Designing a nanobody against a Streptomyces ester cyclase

The target is an ester cyclase from Streptomyces, possibly a single domain of the protein. Its site combines helical surfaces and loops with a little strand, and offers both hydrophobic and acidic side chains.

Target sequence: MTSTHPNALKLRELYADLSRIGEFVHDDVVLHPATRAVDPAVGDQVGREAVVEWERELLGATGDTLVMNVQDITANDQFGTVLGTLEGRFGDVPFAQAFCGVWRFENGKVTEHWENIYTPDLLASLVQVAPSRA

The binder is a nanobody (VHH) of 118 residues, which starts as: QVKLEESGGGLVQAGGSLRLSCAASGRTSSISVMGWFRQTPGKERELVAAISWRGGTTHYADSVKGRFTISRDNAKSTVYLQMNSLKPEDTAVYYCAAIDLQRFRFYWGPGTQVTVSS

In silico complex, binder last:
Amino acid sequence: MTSTHPNALKLRELYADLSRIGEFVHDDVVLHPATRAVDPAVGDQVGREAVVEWERELLGATGDTLVMNVQDITANDQFGTVLGTLEGRFGDVPFAQAFCGVWRFENGKVTEHWENIYTPDLLASLVQVAPSRA
Amino acid sequence: QVKLEESGGGLVQAGGSLRLSCAASGRTSSISVMGWFRQTPGKERELVAAISWRGGTTHYADSVKGRFTISRDNAKSTVYLQMNSLKPEDTAVYYCAAIDLQRFRFYWGPGTQVTVSS
Repeated sequence: MTSTHPNALKLRELYADLSRIGEFVHDDVVLHPATRAVDPAVGDQVGREAVVEWERELLGATGDTLVMNVQDITANDQFGTVLGTLEGRFGDVPFAQAFCGVWRFENGKVTEHWENIYTPDLLASLVQVAPSRA
Repeated sequence: QVKLEESGGGLVQAGGSLRLSCAASGRTSSISVMGWFRQTPGKERELVAAISWRGGTTHYADSVKGRFTISRDNAKSTVYLQMNSLKPEDTAVYYCAAIDLQRFRFYWGPGTQVTVSS
């Protein structure tokens, strides 16, 4: 189920192909990685180029196996949320988990993104895998 | 860029103990997490234990909780797995792993055999 708000439609398009994130963000966008909870040396990604590179590196590390299964998108003029599950593989190691993306908008462009994983122990999520049923 | 070498494997009787070590070399400042996986023939690698490098937070597979302890020595870039009360079902090749969460890089050691006889 997806809201008809223009920002919700943009998020559906973005989650269909994360490599296009640069088309949706302001020059000064900030991305807050979920993985800072495991390693505080993982910093915020600041600016369009850094955010594009962050997503490109993630897609590449999974060997283009990452799938974002969007279940719900809600947005207004200032914020959007995307709920779903993600799955993929790092080499031979499959992963699957629930996520929540929070997005701040100004004038229809993203200025800030918070990556969130539902699980209370992110280390467990990063090192454990879903059953291999591909 | 990161190289891992395990040591400490071998043959042990059920109920016994072993201590595995894994030394990292190269760009060790980039390591976010280290851990141990194991694999038996015909099965996928499974997580045994992991430790966050800077925070020291640990996670264990249910099958080893209370018997195995992971620890780290950041100065030596080394992670240890103390394995107590070993069972025949713990028999596997044990692989050290390291993860760089900034670059999304996973590194694996060549593995060390642990065999637990009855």

Residues are numbered sequentially along each chain, not by an antibody scheme. Every structure and binding effect described here is computed, not measured. Each candidate makes substitutions in the incumbent, the best binder so far, and is compared with it.

1. What does L101I do in CDR3, where the leucine packs against target T35, V38 and L126? The predicted effect is strongly negative. The candidate has no reliable modelled pose, so its contacts cannot be read. Isoleucine branches closer to the backbone than leucine and may fit these surroundings poorly.

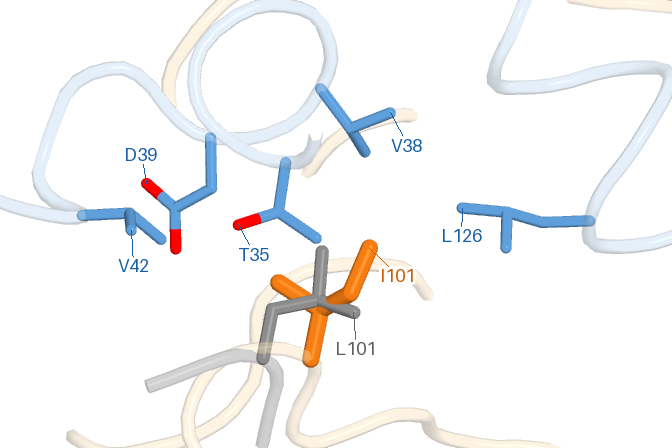
L101I is shown near target T35, V38 and L126, with the old side chain gray, the new one orange and target residues blue. The close-ups each come from a single predicted structure, whose polar contacts are dashed; only those that persist from model to model count as bonds in the text.

2. How does S52G+F106L fare, when binder S52 in CDR2 grazes target V38 and L123, and binder F106 in CDR3 rests on target F90? The pair is predicted to be tolerated, with no real change, and is not kept. The glycine still brushes L123 and the leucine still meets F90, so an aliphatic side chain may suffice for that contact.

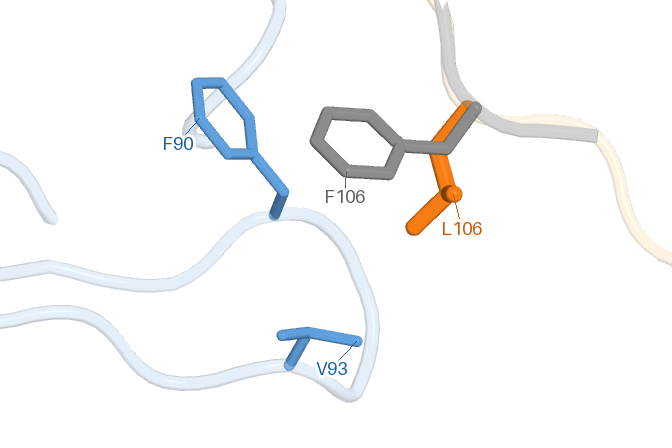
F106L is shown with target F90 and V93.

3. What follows from F104W+F106W, where the first phenylalanine lies against target W54, E57, L58 and A61, and the second against target F90? This is predicted to be advantageous, and the candidate becomes the incumbent. Binder W104 gives up W54 but adds target T35, F90 and L126, while binder W106 extends to target A130 and P131. Binder I99 and T57 also settle onto target V127 and L123, respectively. The larger rings probably cover more hydrophobic surface, though neither can take sole credit.

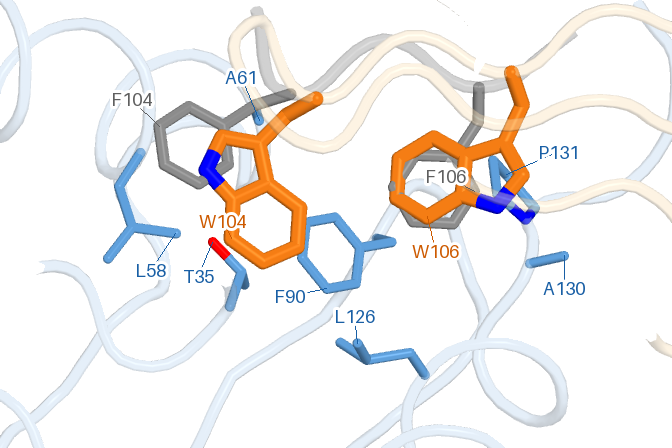
F104W+F106W is shown with target T35, L58, A61, F90, L126, A130 and P131.

4. Does T58N matter, at a CDR2 threonine that only skims target L123? The predicted effect is neutral, and the incumbent stays. Asparagine skims L123 too, although neighboring binder T57 loses its packing there. The position seems peripheral.

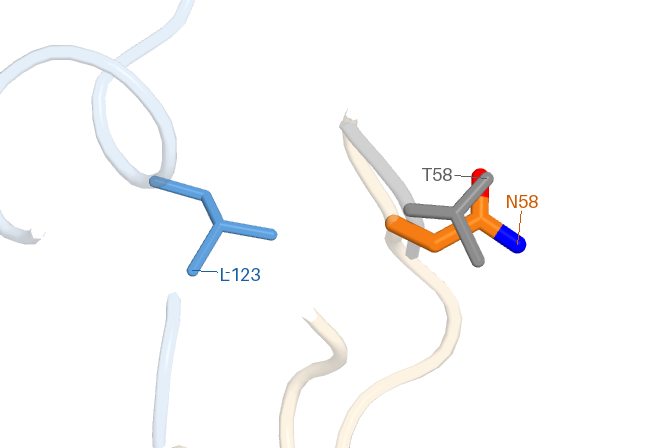
T58N is shown with target L123.

5. What about S32G+I99N, when binder S32 in CDR1 hydrogen-bonds to target D39 and binder I99 in CDR3 packs on target V127? The combination is predicted to be severely damaging. Glycine has no hydroxyl to offer D39, and asparagine hardly reaches the target, brushing only L126. Binder W106 also leaves target F90. Either substitution could be responsible.

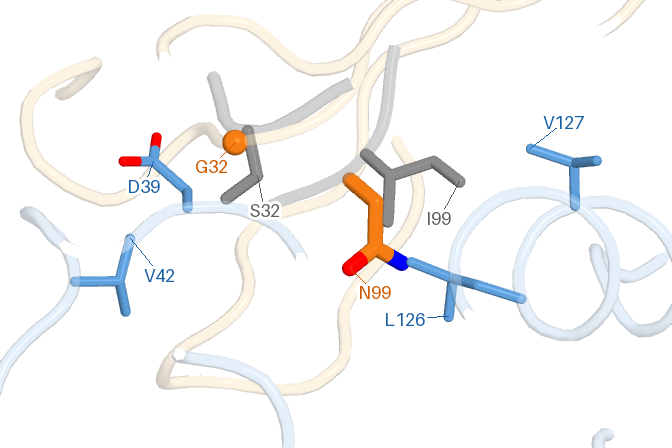
S32G+I99N is shown with target D39, V42, L126 and V127.

6. How does R54L play out in CDR2, where the arginine forms a salt bridge with target D39 and lies against target P40 and A41? Its predicted effect is negative. Leucine retains only A41, and the bridge from binder R105 to target E57 also disappears. Losing the arginine's pairing with D39 is a likely cause.

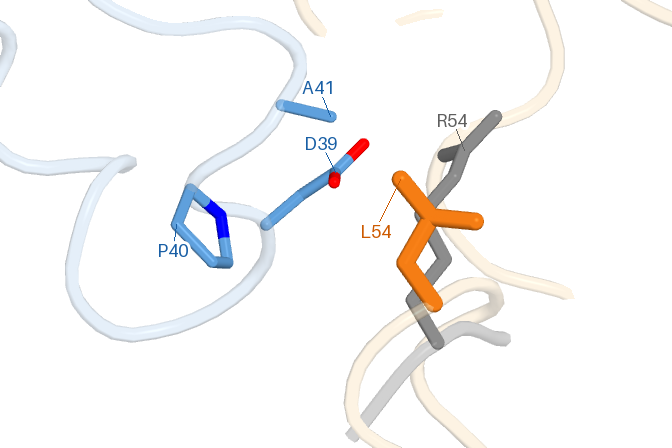
R54L is shown with target D39, P40 and A41.

7. And R54K, at the same arginine that engages target D39, P40 and A41? This too is predicted to be damaging. Lysine keeps the positive charge yet, like leucine, contacts only A41. Arginine's reach and broad guanidinium group appear to matter beyond charge alone.

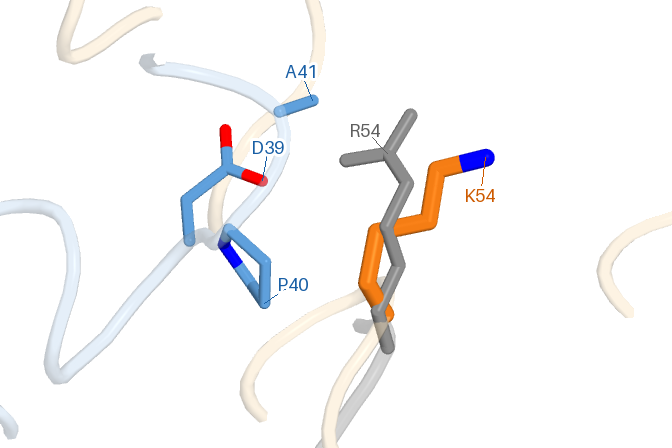
R54K is shown with target D39, P40 and A41.

8. What comes of W106H, where the tryptophan spans target F90, A130 and P131? The predicted effect is negative. Histidine holds on to F90 alone, as phenylalanine and leucine did. Tryptophan's wider reach therefore probably contributed to the gain in candidate 3.

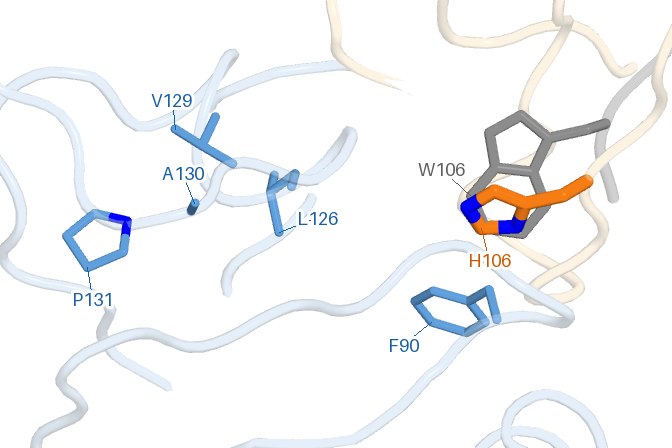
W106H is shown with target F90, L126, V129, A130 and P131.

9. How does S32D+R105D fare, given the serine's hydrogen bond to target D39 and the arginine's salt bridge with target E57? The pair is predicted to be damaging. Binder D32 packs on target V42 instead, and binder D105 makes no lasting contact. Each puts a negative charge where the partner was acidic, so repulsion is plausible at either position.

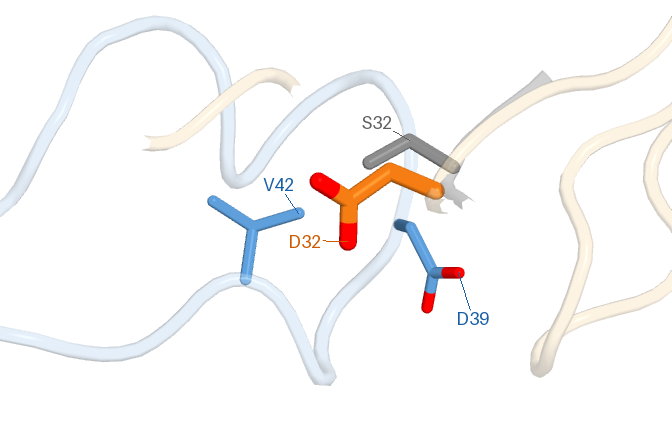
S32D is shown with target D39 and V42.

10. What does I31F do at a CDR1 isoleucine in only glancing contact with target D39? Here the predicted effect is negative. Phenylalanine is just as marginal, while binder R54 loses target P40. The bulkier ring may disturb nearby loops, but the contacts offer little explanation.

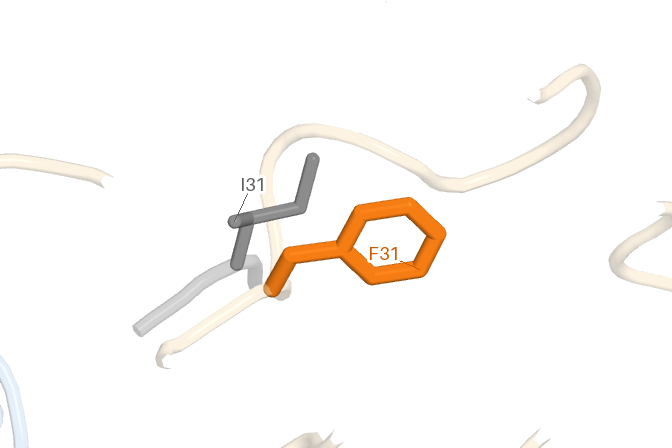
I31F is shown, with no target residue near enough to draw.

11. What happens with I99K, where the isoleucine packs against target V127? The substitution is predicted to be damaging. Lysine hydrogen-bonds to the backbone of target L126, but its packing on V127 is gone, binder W106 shifts from target F90 to V127, and the binder's bridge to target E57 breaks. A new polar bond apparently does not repay the disturbed packing.

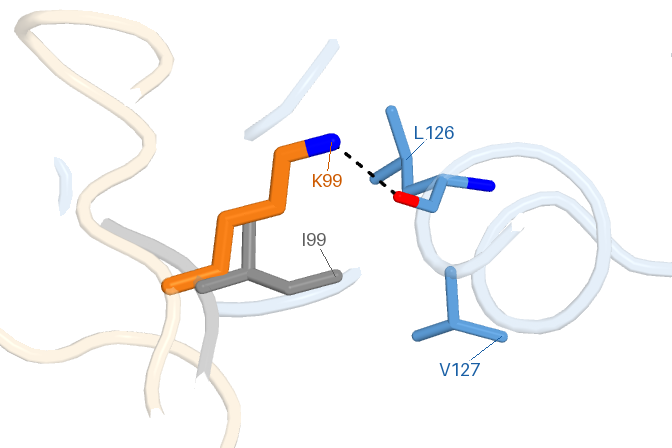
I99K is shown with target L126 and V127.

12. How does V33A fare in CDR1, where the valine rests on target L123? The predicted effect is positive, making this the new incumbent. Alanine only grazes target V38 and L123, but the framework gains: binder R45 hydrogen-bonds to the backbone of target Q128 and A130, and binder L47 packs on target A124. The smaller residue may let the nanobody seat differently, outweighing the loss of binder T57's packing and binder R105's salt bridge.

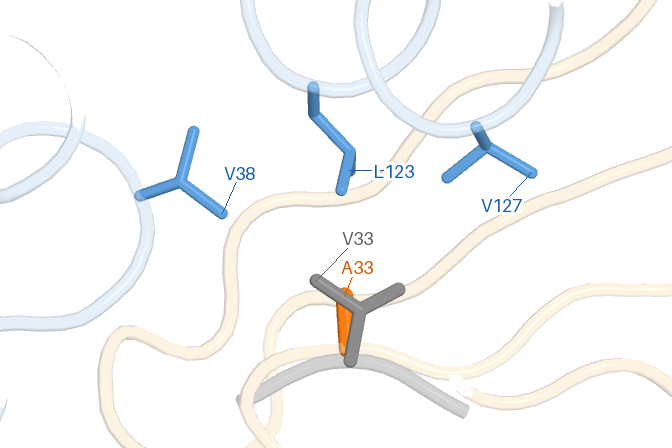
V33A is shown with target V38, L123 and V127.

13. What does H59Y bring to CDR2, where the histidine now hydrogen-bonds to target D121 and packs on it and target A124? It is predicted to be advantageous and joins the incumbent. Tyrosine keeps both packing contacts without the hydrogen bond, and binder A50 loses target V127. The larger ring may fit this surface better, though the contacts do not account for the gain.

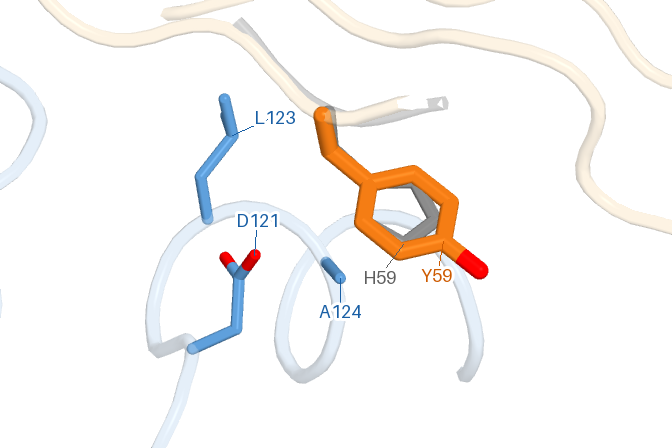
H59Y is shown with target D121, L123 and A124.

14. What about G55S+L101I, with the CDR2 glycine skimming target V38 and P40 and the leucine on target T35, V38 and L126? The predicted effect is strongly negative. Serine finds no stable contact, isoleucine keeps only T35, and binder R45 loses both backbone bonds. Candidate 1 makes L101I a suspect, but G55S may contribute.

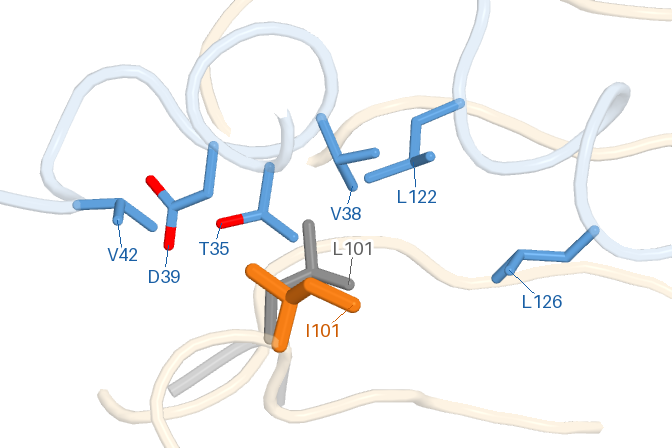
L101I is shown with target T35, V38, D39, V42, L122 and L126.

15. What does S32G do alone, at the serine that hydrogen-bonds to target D39? It is predicted to be severely damaging. Glycine merely brushes target V38 and D39, and binder I99 and L101 both lose target L126. The serine probably anchors CDR1 and helps position CDR3, which could explain much of candidate 5.

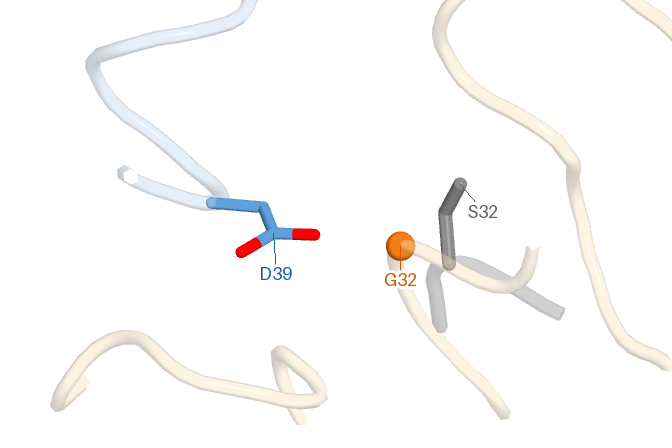
S32G is shown with target D39.

16. How does L101I fare in the present incumbent, whose leucine still meets target T35, V38 and L126? Again the predicted effect is strongly negative. Isoleucine keeps those contacts and adds target V42, but binder R45 loses its backbone bonds and binder Y95 its hydrogen bond to target R133. The altered shape may shift the whole nanobody.

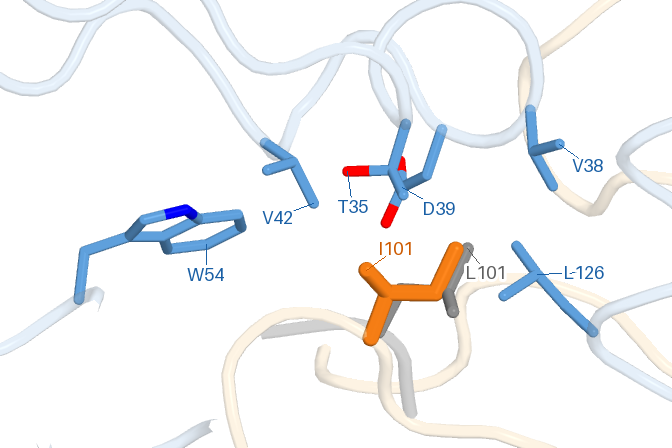
L101I is shown with target T35, V38, D39, V42, W54 and L126.

17. And S52A+L101I, when the serine now packs on target V38 and the leucine on target T35, V38 and L126? This pair is predicted to be tolerated, about level with the incumbent, and is not kept. Isoleucine makes the same contacts as in candidate 16, but the framework bonds survive. Alanine only grazes V38 and target L123, where binder T57 packs again. S52A thus offsets the predicted penalty, perhaps by easing crowding around V38.

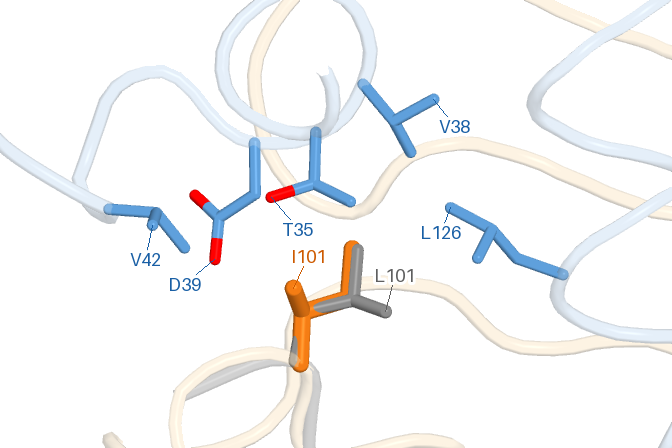
L101I is shown with target T35, V38, D39, V42 and L126.

The best design overall is candidate 13, carrying V33A+H59Y+F104W+F106W. Its predicted effect relative to the start is strongly positive, and its interface is modelled with confidence.

Final sequence: QVKLEESGGGLVQAGGSLRLSCAASGRTSSISAMGWFRQTPGKERELVAAISWRGGTTYYADSVKGRFTISRDNAKSTVYLQMNSLKPEDTAVYYCAAIDLQRWRWYWGPGTQVTVSS

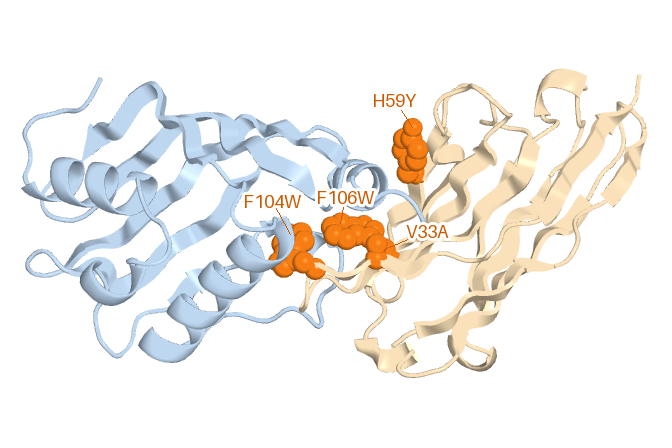
The final complex is shown with the target pale blue, the binder pale orange and side chains that differ from the start as orange spheres.

For this target, the predictions favor a hydrophobic CDR3: tryptophans at binder 104 and 106 around target F90, isoleucine at 99 against target L126, and leucine at 101 against target T35, V38 and L126. Target D39 is best met by serine at binder 32 and arginine at 54. Alanine at binder 33 and tyrosine at 59 suit the helix around target L123 and A124, while binder framework residues R45, Y95 and W108 hydrogen-bond along target Q128 to R133.

The predictions argue against glycine at binder 32, leucine or lysine at 54, phenylalanine at 31, lysine at 99, histidine at 106, and aspartates at 32 and 105 together. Isoleucine at binder 101 is predicted to be tolerated only alongside S52A, and even then brings no gain.